How does a binder grip a surface that mixes oily rings with charged, flexible loops? That is the problem posed by this site on a DUF4178 domain-containing protein from Micromonosporaceae, and the binder here is a nanobody. All structures and binding effects are predictions and may be mistaken.

Target: MVPSWEGSLLAGTVAWRILRASQEGQRMPRMHDTQPLYLLTVECYEFVDDGWPPWVKARLVDADGNTWHFAEKTPMFFDQDEPTGSTPLPVMGNGRCEILQSGLDSQGNEILVVRAEVEAIEDDICEFRVRPEQIAGRWNA

Starting nanobody: EVQLVESGGGLVQTGDSLRLSCAASGSTLSSYLAAWFRQAPGKQRELVARVTSSGETDYADFAKVRFTISRDTAKQTVYLQMSSLRPEDTAVYYCAVAVRRYDYWGQGTQVTVSS

The predicted pose of the binder on its target:
């Protein structure tokens, strides 16, 4: 079943991503088990499916000002206080990521290159340039 | 690999109470969503209740007064307390757990409520 997605070139991609995850289970690449994981803050702004489990849309504004979009099951962004269909949005969630490297941008401000557990709807990318303040902390299992 | 096993179902009479249990084994779960669903003969499976990892609950309208979902995180067990049972509650009850990307379902336990 393809969910309705008004006015977006990304609507078919979101529907396909949800269908793939439902039919194939968790076939996305895994993070390396021996690397420390961190919490990358994302804004969860809309429920796609508040059935079981709920799916939310989320966005990340990277260090260069680009906005990336995600659609994922709520447990991918929340270890506790998971939003339900009645929870007012937006709420901030946290995706898990590895920090691949750190550096400076052209203005001398610190940036981090991260590999997220989730993939952006735009071309399925999972590596982002983010600011250190977008890392909420270390993920503890 | 997580396995869910429901128990506590059976044949009861109108007005009785039952407590269903759902035990998760195979892995230690640090954070998960849990829910109970039911499916009566000839009907689609429907949500009964769900509980978040922090313990926040949500119920279907038919369950709000008579049913309570809870969980024991140390035992990795989810419960459904059903009170004032009615014949229309007759169904197979299923436990479901969502952990990150993974969804797990139990085999179901039959609840039959006679007049």
């Amino acid at each position: 079943m393809v969910p309705s997605w008004e006015g977006s070139l990304l609507a078919g991609t979101v529907a396909w991503r949800i269908l793939r995850a439902s039919q194939e289970g968790q076939r996305m690449p895994r993070m390396h088990d021996t690397q420390p994981l961190y919490l990358l803050t994302v804004e969860c702004y809309e429920f796609v499916d508040d059935g079981w489990p709920p799916w939310v849309k989320a966005r990340l504004v990277d260090a260069d000002g680009n906005t990336w979009h995600f659609a994922e099951k709520t447990p991918m962004f929340f270890d506790q206080d998971e939003p339900t269909g009645s929870t007012p949005l937006p709420v901030m969630g946290n995706g898990r990521c590895e920090i691949l490297q750190s550096g400076l941008d052209s203005q001398g401000n610190e940036i981090l290159v991260v590999r997220a557990e989730v993939e952006a709807i735009e071309d399925d990318i999972c590596e982002f340039r983010v600011r250190p303040e977008q890392i909420a902390g270390r993920w503890n299992a | 690999e997580v396995q869910l096993v429901e128990s506590g179902g059976g044949l009861v009479q109108t007005g009785d109470s039952l407590r269903l249990s759902c035990a998760a084994s195979g892995s230690t779960l640090s954070s998960y969503l849990a829910a109970w669903f039911r499916q009566a003969p000839g009907k689609q499976r429907e949500l009964v209740a769900r509980v978040t990892s922090s313990g926040e609950t949500d119920y279907a309208d038919f369950a709000k007064v008579r049913f309570t979902i809870s969980r024991d995180t140390a035992k990795q067990t989810v419960y459904l307390q059903m009170s004032s049972l009615r014949p229309e509650d007759t169904a197979v009850y299923y436990c479901a757990v969502a952990v990150r990307r993974y969804d797990y379902w139990g085999q179901g336990t039959q609840v039959t409520v006679s007049s």

Numbering runs sequentially along each chain, not by an antibody scheme. Mutations are always in the binder, and each variant is compared with the working design, the best so far.

## Position 33

In CDR1, Leu33 rests against the target's Trp52, Pro75 and Glu82. True or false: L33G would raise predicted affinity.

False; it falls. Glycine makes a backbone hydrogen bond to Glu82, which probably cannot repay the lost side-chain packing.

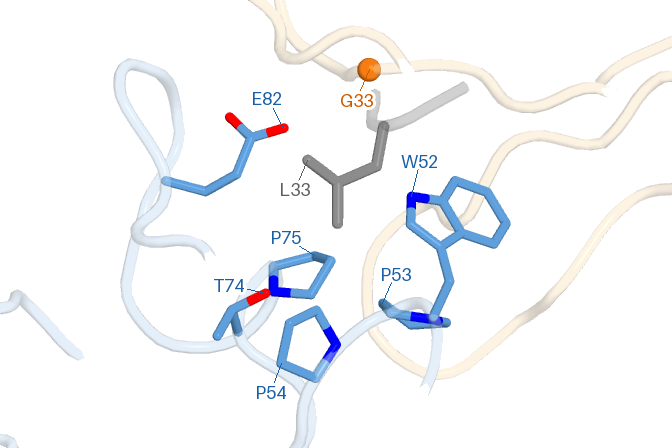
L33G near target Trp52, Pro75 and Glu82, with the old side chain gray, the new orange and the target blue. Only one of the repeated predictions is pictured each time, with dashes for its possible hydrogen bonds; the text counts only contacts that most of the models share.

## Positions 34 and 100

Ala34 grazes the target's Trp52. Arg100, in CDR3, hydrogen-bonds to the target backbone at Pro75 and Met76 and pairs with Asp79 and Glu117. Where does A34M with R100G stand in predicted binding?

Far behind, with no reliable pose. Stripping away arginine's contacts is a plausible cause, but methionine may share the blame.

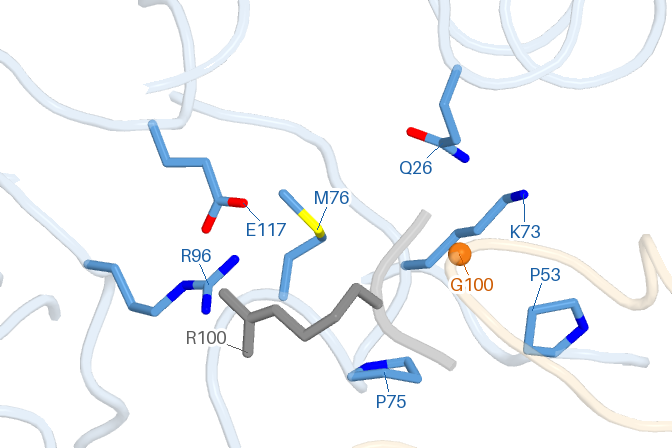
R100G, overlaid on the earlier pose, near target Pro75, Met76 and Glu117.

## Positions 97 and 100

Val97 only brushes the target's Trp52, while Arg100 also lies against the target's Met76 and like-charged Arg96. Does V97I with R100Y strengthen the modelled hold?

No, it stays about the same. Isoleucine remains peripheral. Tyrosine keeps the packing and hydrogen-bonds to Glu117, perhaps offsetting the lost salt bridges.

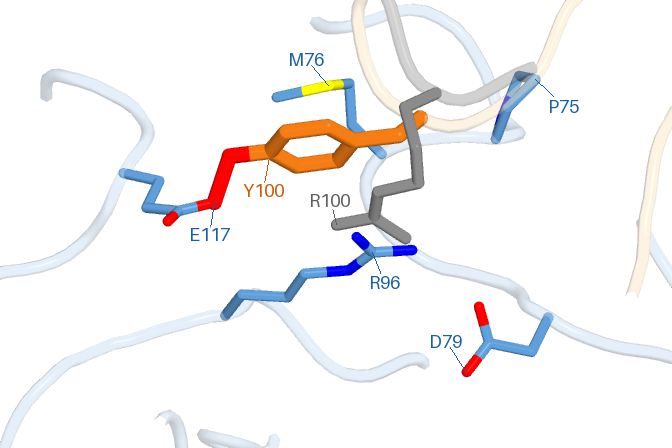
R100Y near target Met76, Arg96 and Glu117.

## Positions 33 and 103

Leu33 touches the target's Trp52, Pro75 and Glu82; Asp103, in CDR3, touches its Pro53 and pairs with Lys73. Is L33P with D103E a predicted gain in affinity?

Yes, and both join the working design. Proline still meets Pro75 and Glu82, while the longer glutamate keeps the salt bridge and adds packing against Lys73. A stiffer loop or better reach could explain the gain; neither mutation is tested alone.

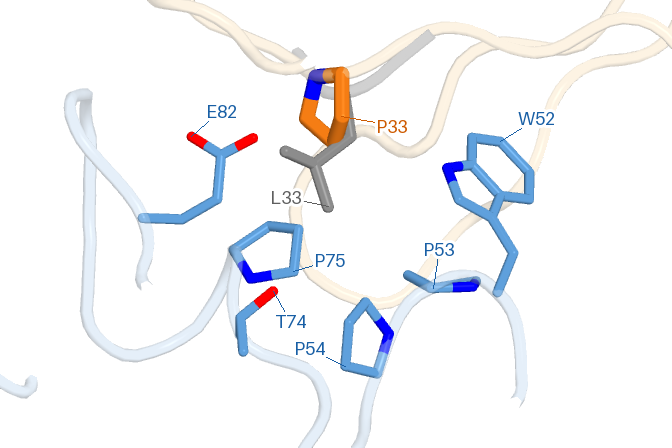
L33P near target Trp52, Pro75 and Glu82.

## Position 30

Ser30, in CDR1, makes no lasting target contact. What is the net effect of S30G on computed binding?

Essentially none. Glycine also stays clear of the target, so there seems little to gain or lose.

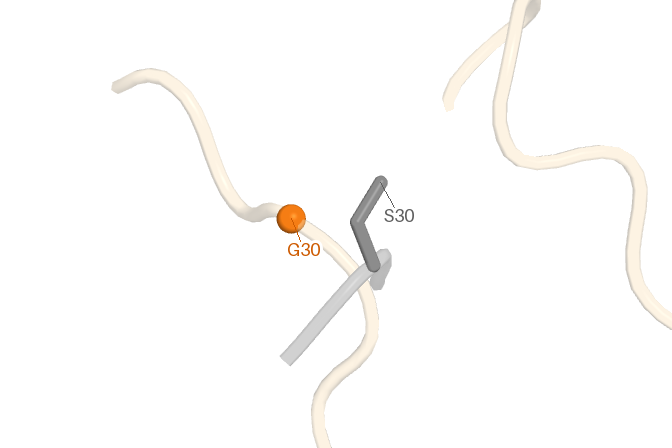
S30G, with no target residue close enough to draw.

## Position 102

Tyr102, in CDR3, now leans on the target's Arg27. True or false: Y102T would boost predicted affinity.

True, and the mutation is kept. Threonine has no persistent partner, so contacts do not explain the gain. Perhaps the smaller side chain lets the loop settle more comfortably.

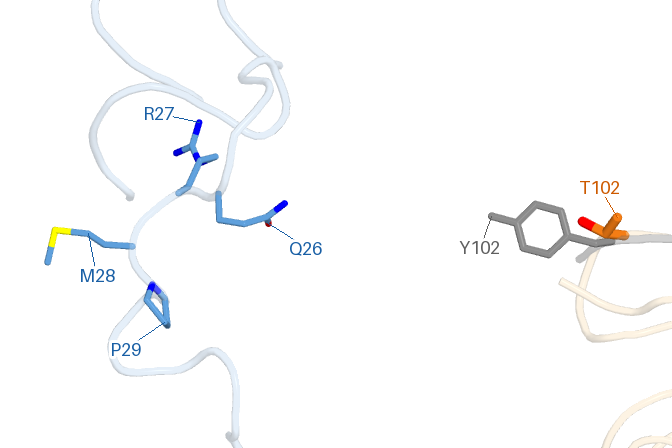
Y102T near target Gln26 and Arg27.

## Position 103

Glu103 lies against the target's Pro53 and forms a salt bridge with Lys73. Where does E103Y stand in modelled binding?

Far behind, without a dependable pose. Tyrosine is bulky and neutral, whereas aspartate and glutamate both pair with the lysine, suggesting that negative charge matters here.

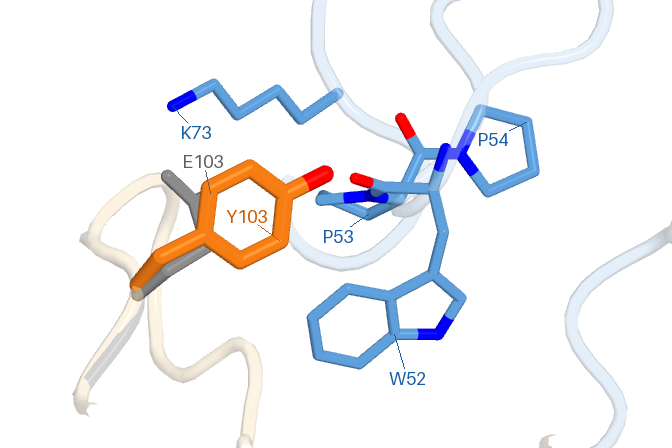
E103Y, overlaid on the earlier pose, near target Pro53 and Lys73.

## Position 100

Arg100 contacts the target's Pro75, Met76 and Arg96 and pairs with Glu117. Does R100F strengthen predicted binding?

No, it stays roughly level, and arginine remains. Phenylalanine sits against Met76, Arg96 and Trp139. Ring packing and relief from charge repulsion may balance the lost polar bonds.

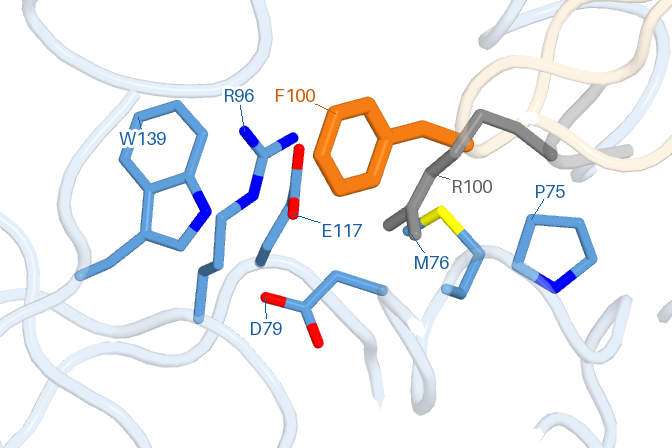
R100F near target Met76, Arg96 and Trp139.

## Position 52

The binder's Thr52, in CDR2, rests on the target's Glu82. Is T52L expected to improve affinity?

No, it reduces it sharply, and no credible pose emerges. A larger, wholly nonpolar side chain may fit poorly beside this acidic loop.

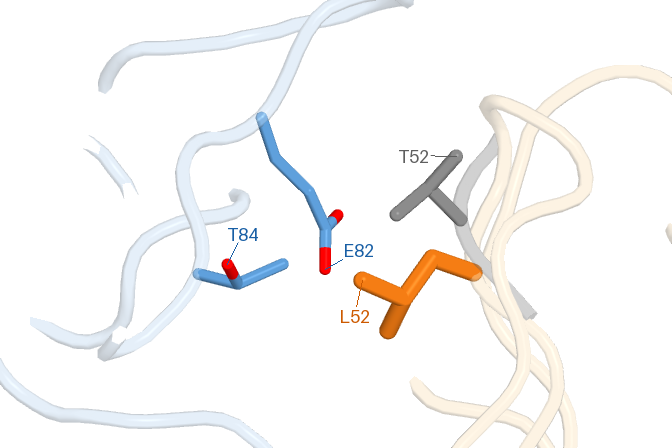
T52L near target Glu82 and Thr84.

## Position 98

Ala98, in CDR3, touches the target's Trp52 and Pro53. What is the net effect of A98V on predicted binding?

A gain, which is carried forward. Valine spans Trp52 and Pro75, plausibly filling the nonpolar space better. The pose also shifts, bringing the binder's Arg100 onto the target's Trp139 and Ala141, so the benefit may extend beyond valine itself.

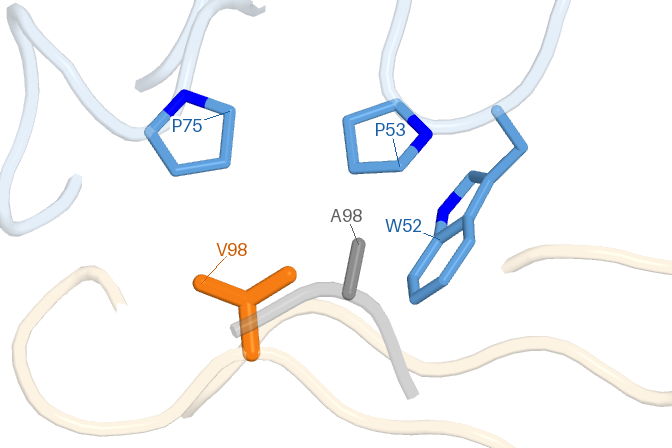
A98V near target Trp52, Pro53 and Pro75.

## Positions 53 and 100

Ser53, in CDR2, touches the target's Gln80 and hydrogen-bonds to Asp81 and Glu82; Arg100 lies on its Trp139 and Ala141. True or false: S53N with R100G would raise computed affinity.

False; it drops steeply. In a shifted pose, asparagine bonds to the target backbone at Phe78 and Asp79, while glycine makes only glancing contacts. Both variants containing R100G fare badly, though neither isolates it.

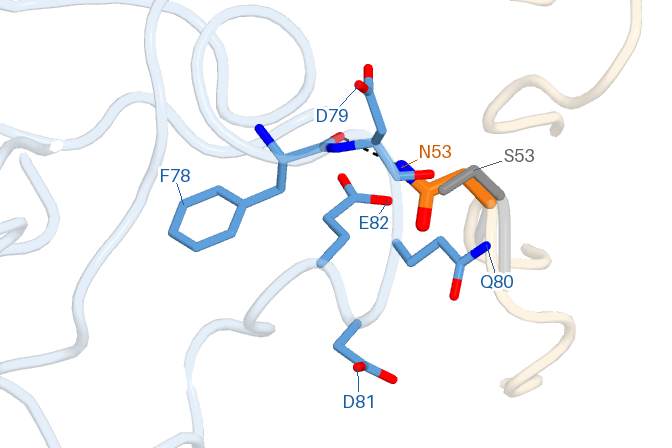
S53N near target Phe78, Asp79 and Glu82, with the old binder overlaid on the new pose.

## Position 31

Ser31, in CDR1, now just skims the target's Gln80. Where does S31V stand in predicted binding?

Far behind, with no trustworthy pose. So faint a contact does not explain this; a branched, oily side chain might disturb the loop.

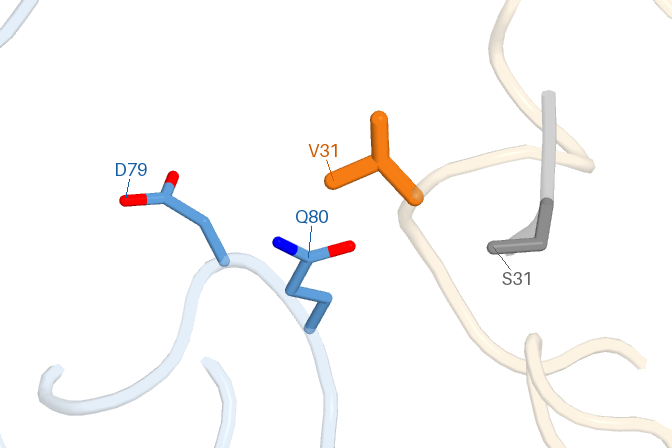
S31V, overlaid on the earlier pose, near target Asp79 and Gln80.

## Positions 35 and 98

Ala35 and Val98 both press on the target's Trp52, and valine also reaches Pro75. Does A35W with V98I strengthen the modelled hold?

No, it weakens greatly, leaving no convincing pose. Both add bulk around the same ring, so crowding is likely, although their shares cannot be separated.

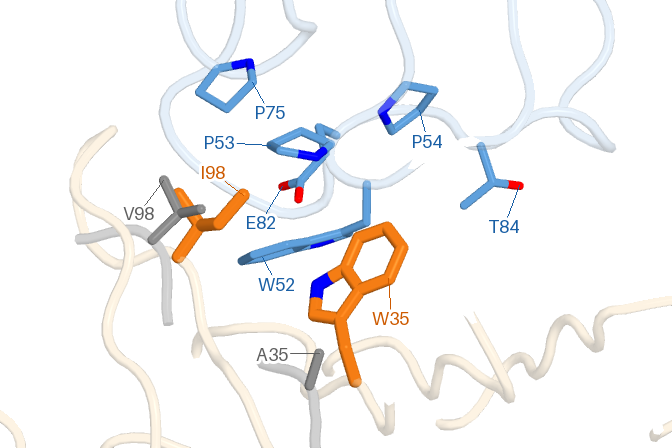
A35W and V98I near target Trp52 and Pro75.

## Positions 50 and 53

The binder's Arg50, in CDR2, hydrogen-bonds to the target backbone at Asp50 and Gly51 and flanks Trp52. Ser53 bonds to the target's Asp81 and Glu82. Is R50Q with S53D a predicted gain in affinity?

No, it is a large loss, without a reliable pose. Glutamine may be too short, and aspartate may be repelled by the acidic loop.

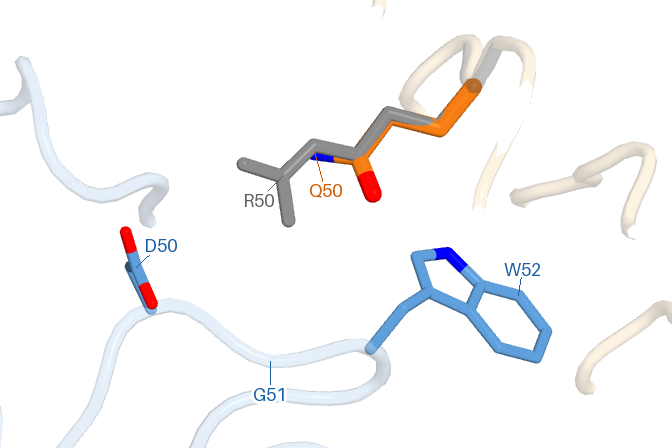
R50Q, overlaid on the earlier pose, near target Asp50, Gly51 and Trp52.

## Positions 50 and 52

The binder's Arg50 holds that same target backbone, while its Thr52 now only grazes the target's Glu82 and Thr84. What is the net effect of R50V with T52Y on computed binding?

A heavy loss, with no settled pose. Valine's side chain cannot hydrogen-bond, and tyrosine, like leucine earlier, may be too large. Either could be responsible.

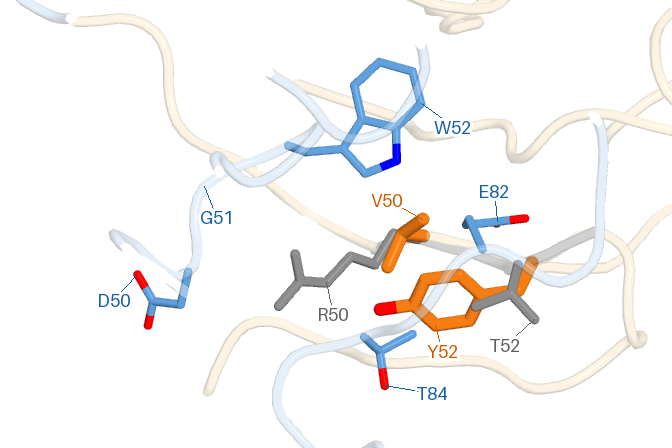
R50V and T52Y, overlaid on the earlier pose, near target Asp50, Gly51 and Glu82.

## Position 56

Glu56, in CDR2, lightly brushes the target's Thr84. True or false: E56D would boost predicted affinity.

False; it stays about level. Aspartate keeps the charge and makes no lasting contact, as suits a position that appears peripheral.

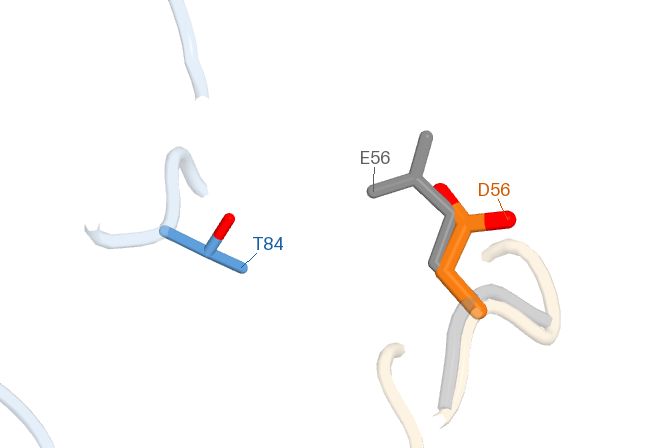
E56D near target Thr84.

## Positions 50 and 97

The binder's Arg50 engages the target's Asp50, Gly51 and Trp52, a ring that Val97 scarcely reaches. Where does R50W with V97N stand in modelled binding?

Far behind. The new tryptophan meets Trp52 but loses arginine's hydrogen bonds, while asparagine stays marginal. Those bonds probably matter, though Arg50 is never replaced alone.

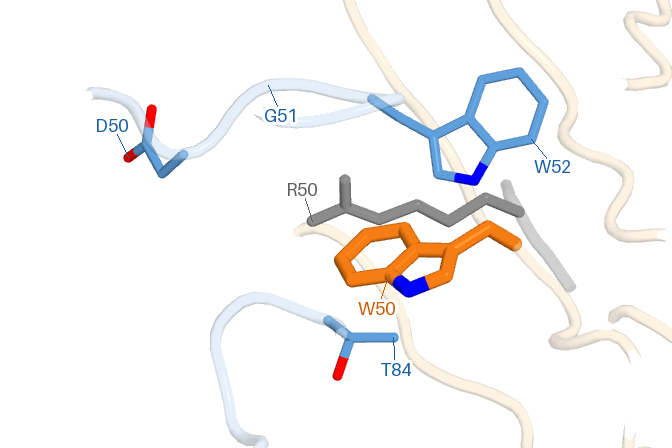
R50W near target Asp50, Gly51 and Trp52.

## Position 96

The binder's Ala96 sits against the target's Trp52. Does A96R strengthen predicted binding?

No, it becomes much weaker. Arginine gains a salt bridge to the target's Glu82, but the pose shifts: the binder's Ala35 leaves Trp52 and its Arg50 loses the bond to Gly51. The new charge pair apparently cannot compensate for the disturbed fit.

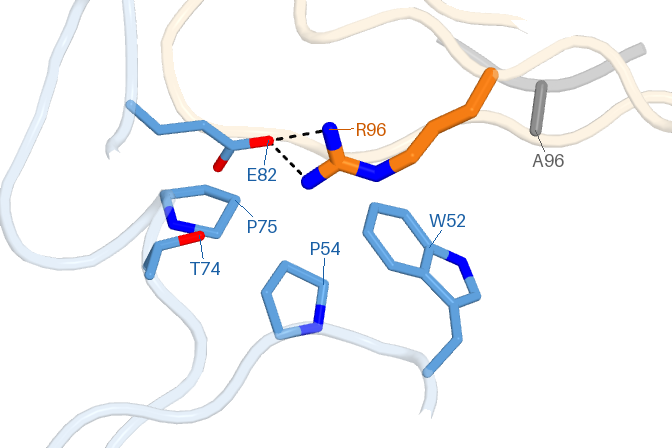
A96R near target Trp52 and Glu82.

## What this target wants

The best design combines L33P, D103E, Y102T and A98V. It is predicted to bind far better than the start, with a confidently modelled interface.

Final nanobody: EVQLVESGGGLVQTGDSLRLSCAASGSTLSSYPAAWFRQAPGKQRELVARVTSSGETDYADFAKVRFTISRDTAKQTVYLQMSSLRPEDTAVYYCAVVVRRTEYWGQGTQVTVSS

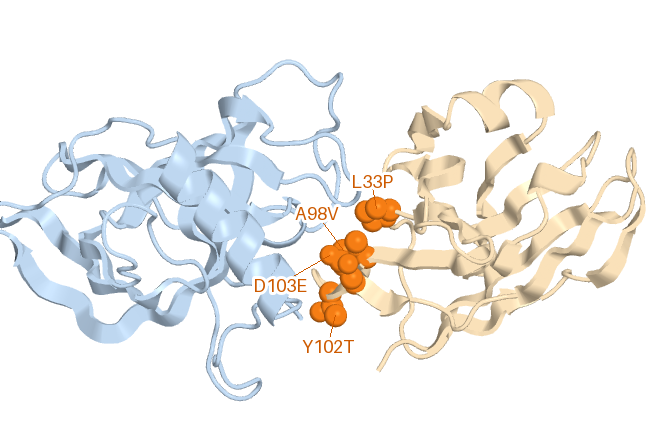
The final complex, with the target pale blue, the binder pale orange and changed side chains as orange spheres.

The predictions favor a snug nonpolar cradle for the target's Trp52, built from the binder's Ala35, Phe37, Ala96 and Val98. Around it, they favor binder Arg50 bonding to the target backbone, Ser53 and Pro33 meeting the acidic loop at Glu82, and Glu103 pairing with Lys73. The binder's Arg101, never varied, holds the target's Met76, Asp79 and Asn94.

Binder position 100 appears to need a substantial side chain, arginine or aromatic, while 102 does better with threonine than tyrosine; 30 and 56 tolerate the small changes tried. The models argue against bulk at binder positions 35, 52 and 96, valine at 31, glycine at 33 or 100, and giving up Arg50 or the acid at 103, with less certainty where mutations come only in pairs.